Client: One aspartate in a loop of the target takes several hydrogen bonds from my nanobody's CDR2. The target is a ParB/Sulfiredoxin domain-containing protein from unclassified Candidatus Altiarchaeales.

Target sequence: MVGERKMKTKKDYIPSPEHFKNLTIFREYPGAFIPKDKVPIDKIKISKKHLDFPNPVDEEEVSYIVNDFCLEGWEPIMIDKDYFLTDGQHRLEAAKRIGLKYIDVIIDNTEQFIQK

Starting nanobody: EVQLQASGGGFVQPGGSLRLSCAASGYTRIILVMGWFRQAPGKEREFVSAINVVGSGTTYYADSVKGRFTISRDNSKNTVYLQMNSLRAEDTATYYCAPSFNLIGPGYEEDYAYWGQGTQVTVSS

Backbone model:
């Protein structure tokens, strides 16, 4: 029998702290930024344009998130209405390495908004 | 009408520092990114730095300025700053700031609009 030791519990999902759901931008621009919890990571797409420029995934930053995980800094990533990643590439990569299947997002719906 | 105010340029010796600032107003869409580009005489305009002005404040830098330039924003408004340290002769250019309404591809010039007059940075050798 292979020896069994206490293992880290594999998690499918780590919720972002509640304070990220009360950001001023949600009140300031109603409907322009839409929070959505527990989005399947495999539904999130990355465009070639995003991959090619100018901020490729930095291994050191991803390793920092994975190895020194800080829940208070676990903020939602941003995607557009078609589920393309718009911000948060390091957090998305870290989530994949941790083995998560879900992540919290903020959907960028600003294309339809006009400020005065 | 969109108004862009890039300022803070000047004449500086190599190794010196300058801080540029840029404020945008009059736009009708939510600004998502503020970017800095530069153009030397006879050359194409090139990307320098950008910052997402919503969400986490992700920053972006061209390889030629990484470690020397720092972009930041005023928490309360549509103003961004470019702190330029360890300046070199090749940094001499007119520096332009512009807003983008698109979070994807912040280094792509075609995603920016409302280019202002720019501010001149001259690093004497």
């Amino acid at each position: 029998m292979v020896g069994e030791r206490k293992m880290k519990t594999k998690k499918d999902y780590i919720p972002s702290p509640e304070h990220f759901k009360n950001l001023t931008i949600f009140r300031e621009y109603p409907g322009a930024f839409i929070p959505k919890d527990k989005v399947p990571i495999d539904k999130i797409k990355i465009s070639k344009k995003h991959l090619d420029f100018p901020n490729p995934v930095d291994e050191e930053e991803v390793s920092y998130i994975v190895n020194d995980f800080c829940l208070e800094g676990w903020e939602p990533i941003m995607i557009d209405k078609d589920y393309f990643l718009t911000d948060g590439q390091h957090r998305l990569e870290a989530a994949k390495r941790i083995g998560l299947k879900y992540i919290d997002v903020i959907i960028d719906n600003t294309e339809q908004f006009i400020q005065k | 009408e969109v108004q862009l105010q890039a300022s803070g340029g000047g004449f500086v010796q190599p190794g010196g520092s300058l801080r540029l600032s840029c404020a945008a107003s009059g736009y009708t869409r939510i600004i998502l990114v503020m970017g800095w580009f530069r153009q030397a005489p006879g050359k194409e305009r090139e990307f320098v730095s950008a910052i997402n002005v919503v969400g986490s404040g992700t920053t972006y830098y061209a390889d030629s300025v990484k470690g020397r330039f720092t972009i930041s924003r005023d928490n309360s408004k549509n103003t961004v700053y470019l702190q330029m340290n360890s300046l070199r002769a090749e940094d001499t250019a007119t520096y332009y700031c512009a807003p983008s309404f698109n979070l994807i591809g912040p280094g792509y010039e075609e995603d920016y609009a409302y280019w202002g007059q720019g501010t001149q940075v001259t690093v004497s050798s």

Consultant: That is target D87, numbering sequentially along each chain rather than by an antibody scheme. Every structure and effect on binding here is a computational judgement of a modelled interface, not a measurement. Substitutions are always in the binder, and each design is compared with the best so far, the incumbent.

Client: L103 in CDR3 rests on target M78 and T86. Does the L103M variant lose affinity?

Consultant: No, it is predicted to gain affinity and becomes the incumbent. M103 keeps both contacts and reaches target D87, perhaps because it is longer and more flexible. Binder I104 gains a backbone hydrogen bond to target H50, while binder S56 loses one to target E75.

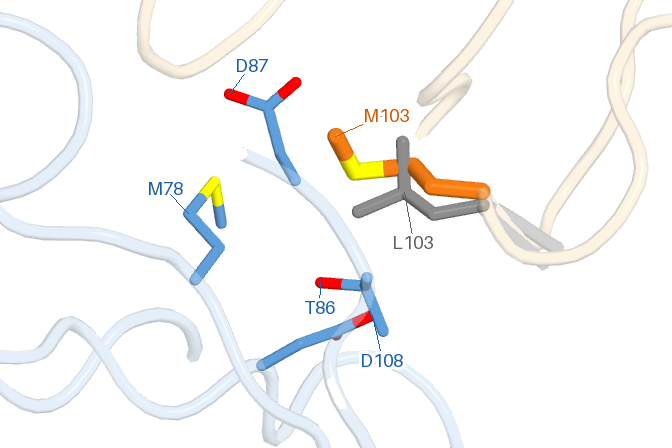
L103M beside target M78, T86 and D87, with the old side chain gray, the new one orange and target residues blue. Each close-up shows one of several predicted models, with close polar atoms joined by dashes; the text follows the consensus of the predictions, so the two can differ.

Client: G55 grazes target E75 and M78, and Y108 lies against target K49 and F53. Does G55E+Y108I damage the interface?

Consultant: Yes, predicted binding suffers badly. E55 brings negative charge close to target E75, I108 keeps only K49, and binder N52 loses its bond to target D87. Repulsion and the missing ring could both contribute.

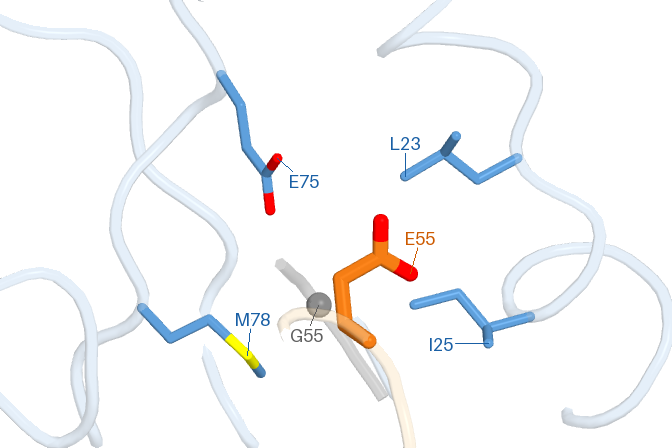
G55E near target E75 and M78.

Client: L32 in CDR1 sits against target F33. With L32I, would the complex be more or less stable?

Consultant: Much less stable, by prediction. I32 only skims target F33, D108 and T110, and the bond from binder N52 to target D87 disappears. Isoleucine branches closer to the backbone, which probably spoils the fit.

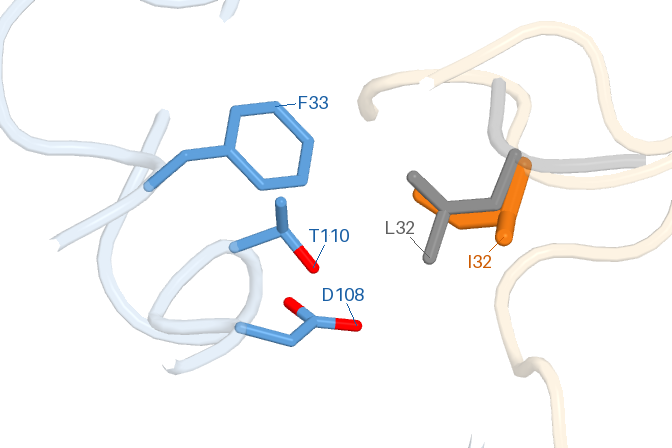
L32I with target F33, D108 and T110.

Client: Y27 has no lasting contact, L32 meets target F33, and Y108 meets target K49 and F53. Does Y27F+L32M+Y108R favour binding or disfavour it?

Consultant: The prediction strongly disfavours it. F27 brushes target Q115, and M32 keeps F33 while adding T110. R108 puts positive charge beside target K49, which loses its salt bridge with binder D111. I suspect repulsion, though the substitutions aren't separated.

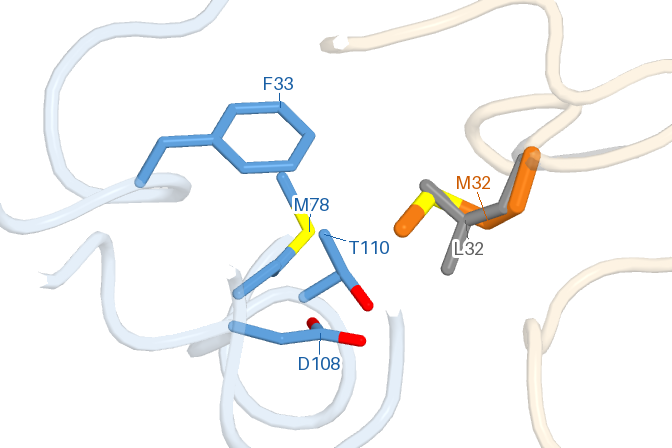
L32M among target F33, M78 and T110.

Client: M103 contacts target M78, T86 and D87, I104 contacts K49, H50 and T86, and G107 grazes F53. Is M103L+I104G+G107Y predicted to strengthen or weaken binding?

Consultant: To weaken it greatly. L103 gives up target D87, and G104 retains only glancing contacts. Y107 settles on target F53, P54 and N55, but binder F47 and Y60 lose F53 and P54 respectively, so the new ring may displace the framework.

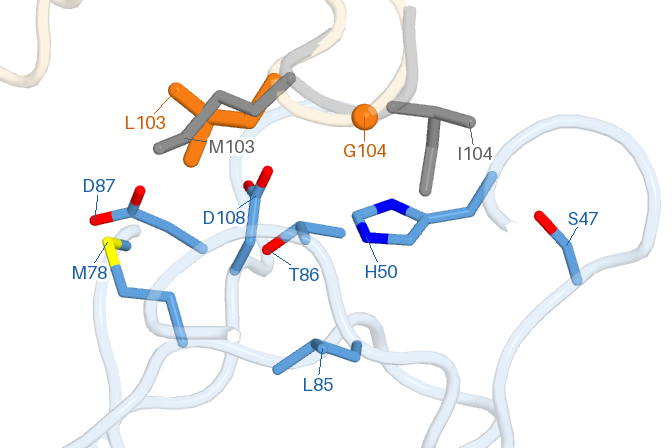
I104G and M103L near target H50, M78, T86 and D87.

Client: Y27 makes no steady contact, L32 leans on target F33, and I104 on K49, H50 and T86. Estimate whether Y27K+L32G+I104F improves, impairs or maintains binding.

Consultant: It is expected to impair it severely. No reliable binding arrangement emerges, so contacts can't explain the result. Stripping one hydrophobic side chain while enlarging another may be too disruptive.

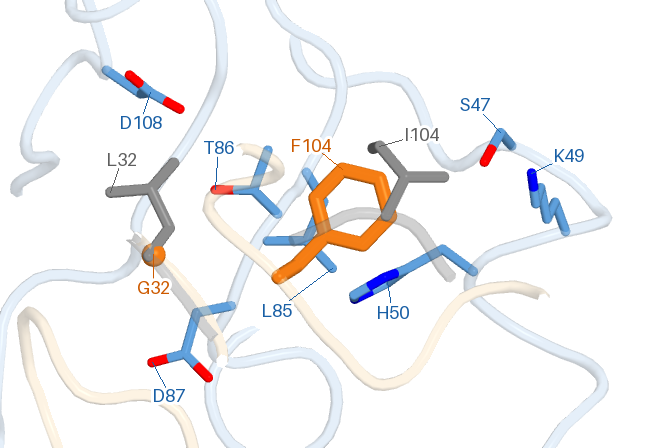
I104F and L32G, laid onto the incumbent's pose, near target K49, H50 and T86.

Client: T28 just reaches target F113, and S56 hydrogen-bonds to target D87 and R91. Does T28W+S56R lose affinity?

Consultant: No, predicted affinity is preserved, and the incumbent stays. W28 lies on target I114 and pairs backbones with Q115. R56 forms a salt bridge with target E75 and bonds to the G73 backbone, but gives up serine's bonds and approaches the positive R91. Gains and costs may cancel.

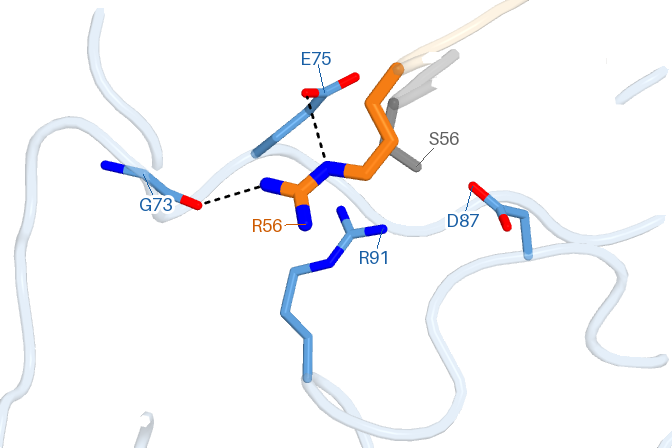
S56R among target G73, E75, D87 and R91.

Client: T28 skims target F113, I104 touches K49, H50 and T86, and D111 forms a salt bridge with K49. Does T28P+I104G+D111A damage the interface?

Consultant: Yes, binding likely suffers in the model. P28 makes a backbone bond with target Q115, but neither G104 nor A111 holds a contact. Losing both packing and charge pairing around target K49 plausibly outweighs that bond.

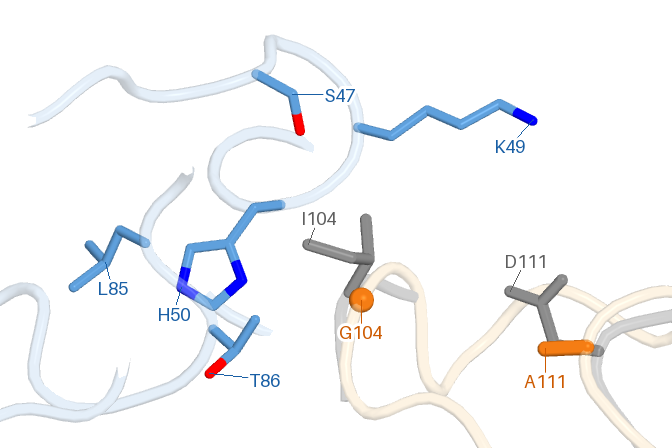
I104G and D111A near target K49, H50 and T86.

Client: I104 has those same partners, and G107 is just within reach of target F53. Would I104G+G107Y make the complex more or less stable?

Consultant: Far less stable, as modelled. G104 only brushes target T86, and Y107 meets F53 while binder F47 and Y60 again lose contacts. A new salt bridge from binder K77 to target E28 doesn't compensate. This pair is thus costly even with M103 retained.

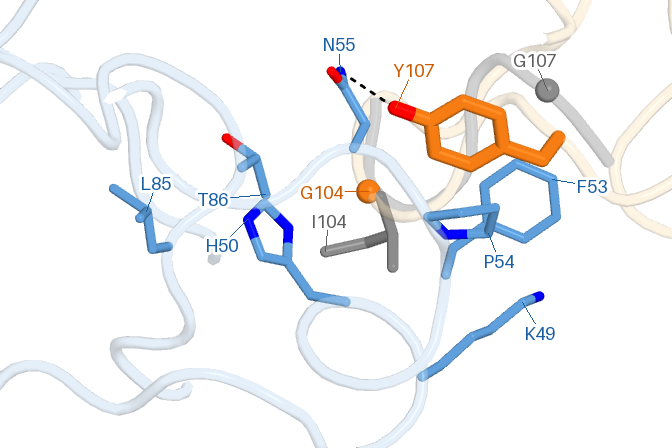
I104G and G107Y with target H50, F53, P54 and T86.

Client: G105 lightly touches target K49, and D111 pairs with its charge. Does G105N+D111E favour binding or disfavour it?

Consultant: The prediction favours it, making this the incumbent. N105 hydrogen-bonds to the backbone of target K49, D52 and F53, and binder E111 keeps the salt bridge. Binder Y108 shifts from target F53 to bond with D52, though some other packing is lost. The amide seems suited to this exposed backbone, but the two substitutions share the credit.

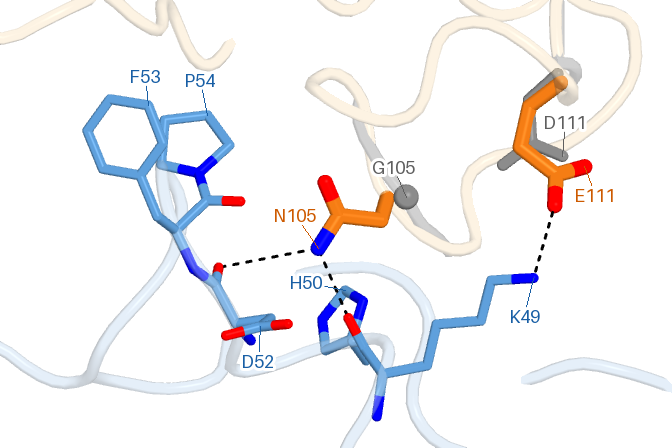
G105N and D111E beside target K49, D52 and F53.

Client: I104 now rests on target K49, and its backbone bonds to H50. Is I104D predicted to strengthen or weaken binding?

Consultant: To weaken it sharply. The backbone bond survives, but D104 loses the packing and sits near the negative target D80. Binder N105 also loses its bond to target K49. An acid probably suits this spot poorly.

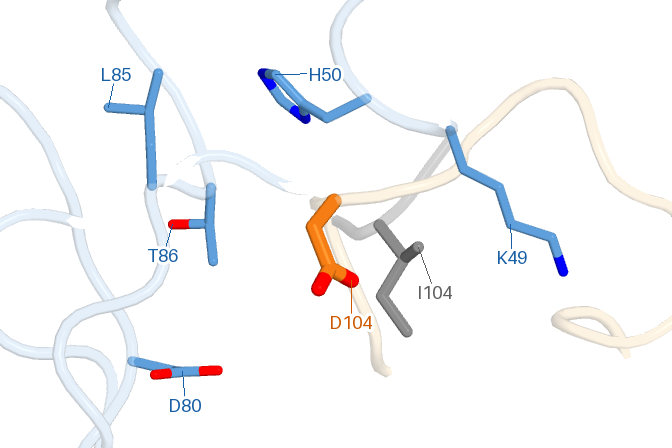
I104D near target K49, H50 and D80.

Client: N105 bonds to the backbone of target K49, D52 and F53. What is your estimate for N105L?

Consultant: It likely impairs modelled binding heavily. L105 lies against target K49, but its side chain cannot hydrogen-bond, and binder Y108 loses its bond to target D52. Leucine is close to asparagine in size, so the amide appears to be what matters.

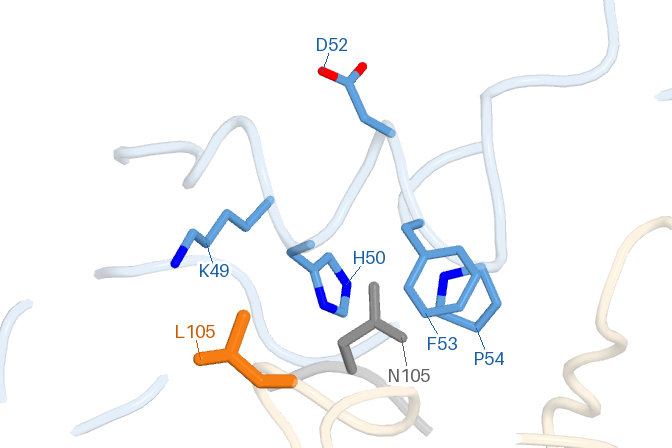
N105L beside target K49, D52 and F53.

Client: I30 in CDR1 nestles among target Y29, F33, T110 and F113. Does I30V lose affinity?

Consultant: No, computed affinity holds, and the incumbent stays. V30 drops target F33 but keeps the rest, so a slightly smaller hydrophobic residue seems sufficient.

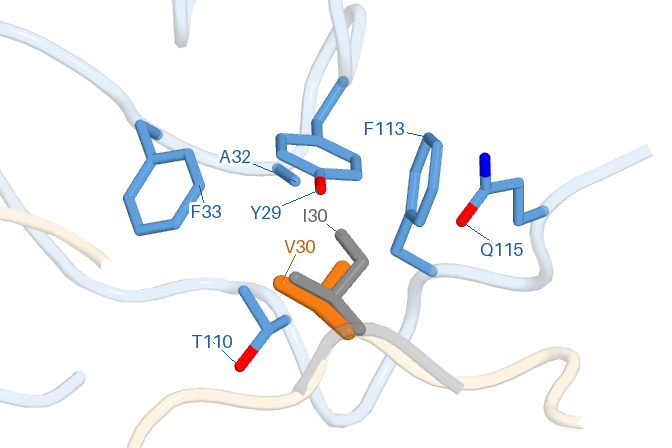
I30V among target Y29, F33, T110 and F113.

Client: Y108 lies against target K49 and D52 and hydrogen-bonds to D52. Does Y108R damage the interface?

Consultant: Yes, predicted binding suffers greatly. R108 still touches target K49 but loses D52, and binder E111 loses its salt bridge. This echoes the earlier design containing R108, now with the substitution isolated, and suggests that positive charge is unwelcome beside the lysine.

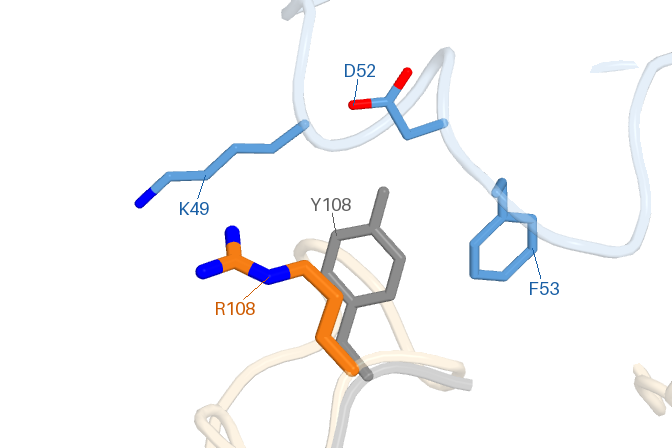
Y108R with target K49, D52 and F53.

Client: I30 sits in that largely aromatic target patch, and Y108 meets target K49 and D52. With I30E+Y108F, is the complex more or less stable?

Consultant: Far less stable in the prediction, with no trustworthy pose to inspect. E30 would put charge among hydrophobic rings, and F108 lacks the hydroxyl for bonding to target D52. Either might be responsible.

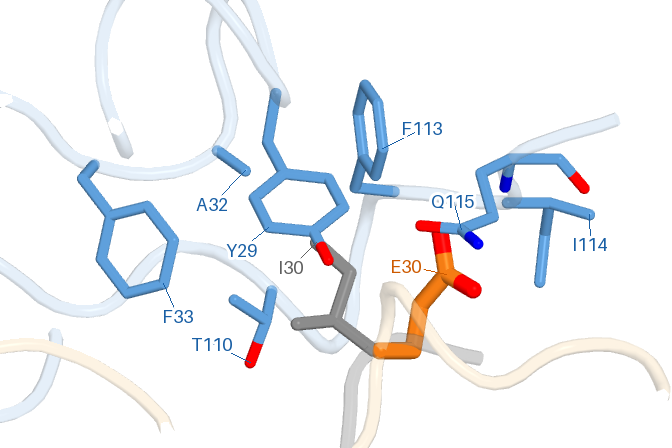
I30E, laid onto the incumbent's pose, among target Y29, F33 and F113.

Client: N105 holds the backbone of target K49, D52 and F53, while G107 grazes P54. Does N105G+G107Y favour binding or disfavour it?

Consultant: The model disfavours it strongly. G105 has no amide side chain to make those bonds. Y107 covers target F53 and P54, but binder P106 loses P54, and binder M103 and I104 lose backbone bonds to target H50. The ring may force CDR3 out of position.

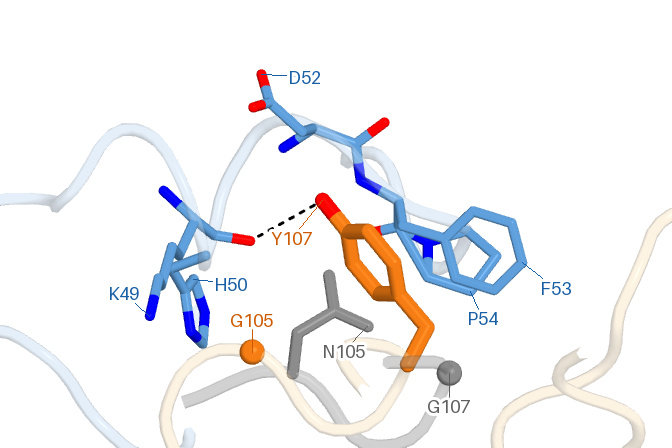
N105G and G107Y near target K49, H50, F53 and P54.

Client: G55 skims target E75, and N105 has those same backbone bonds. Is G55W+N105M predicted to strengthen or weaken binding?

Consultant: To weaken it substantially. W55 spreads across target L23, I25, E75, M78 and I106, but M105 merely rests on K49, and binder N52 loses its bond to target D87. The extra contact apparently cannot replace the hydrogen bonds, though tryptophan's own effect is unknown.

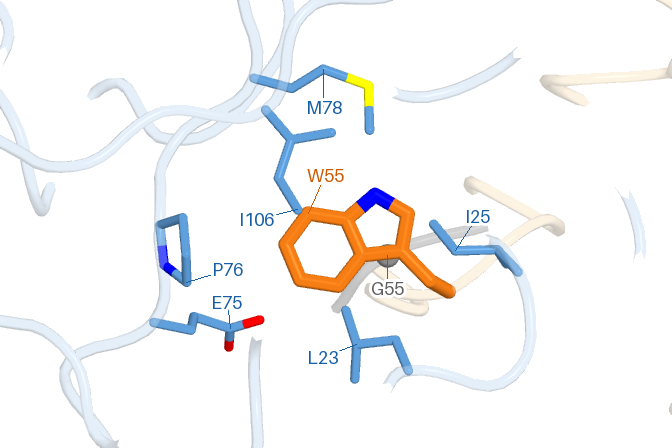
G55W among target L23, I25, E75, M78 and I106.

Client: T58 grazes target D87, F101 grazes target T110, and N102 has no lasting partner. Would you estimate that T58Y+F101H+N102R improves, impairs or maintains binding?

Consultant: It likely improves predicted binding and becomes the incumbent. Y58 packs against target E61 and H90 and hydrogen-bonds to E61. H101 still only grazes T110, and R102 finds no steady partner. Binder F47 regains target F53, and binder S56 adds a backbone bond to target D87. Tyrosine's reach is a plausible explanation, but no design isolates it.

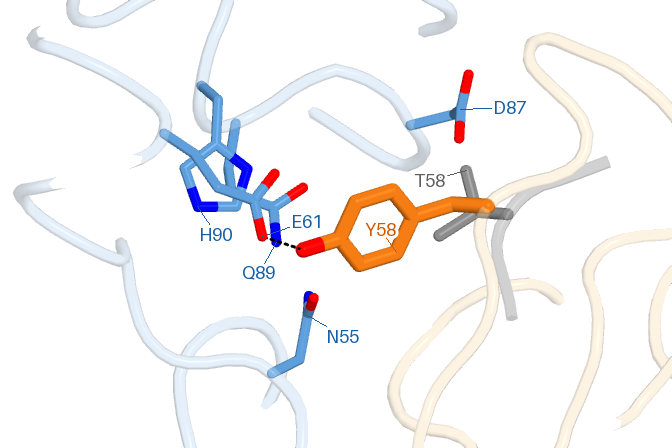
T58Y with target E61, D87 and H90.

Client: Which design is best overall?

Consultant: That one, carrying T58Y+F101H+N102R+L103M+G105N+D111E. Its predicted binding is far better than the start's, and its interface is modelled confidently.

Final nanobody: EVQLQASGGGFVQPGGSLRLSCAASGYTRIILVMGWFRQAPGKEREFVSAINVVGSGYTYYADSVKGRFTISRDNSKNTVYLQMNSLRAEDTATYYCAPSHRMINPGYEEEYAYWGQGTQVTVSS

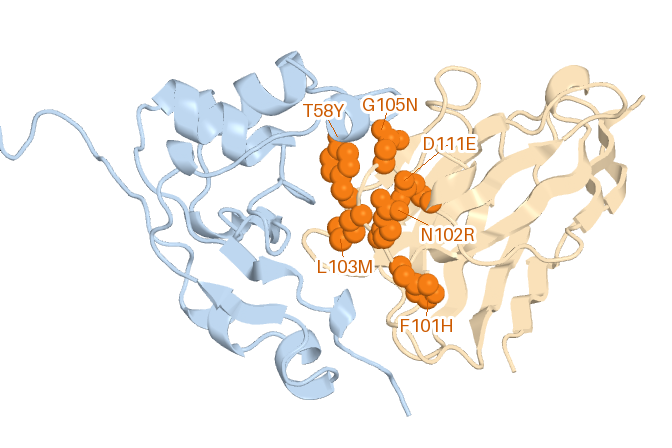
The whole final complex, with the target pale blue, the binder pale orange and side chains differing from the start as orange spheres.

Client: So what does this target want from a binder?

Consultant: Around target K49, the predictions favour asparagine at binder 105 for backbone bonding, tyrosine at 108 to bond with target D52, and acidic partners for the lysine at binder 110 and 111. They favour methionine at 103 against target M78, T86 and D87, and isoleucine at 104.

The target's aromatic patch suits isoleucine or valine at binder 30 and leucine at 32. In the best design, binder N52 and S56 bond to target D87, Y58 reaches target E61 and H90, and framework F47 and Y60 cover the target loop from F53 to N55.

The predictions argue against aspartate at binder 104, arginine at 108, isoleucine at 32 and hydrophobic replacements at 105. Glycine at 104, tyrosine at 107 and glutamate at 30 or 55 are also suspect, though they appear only in combinations. Added bulk that costs hydrogen bonds to the target tends to fare poorly.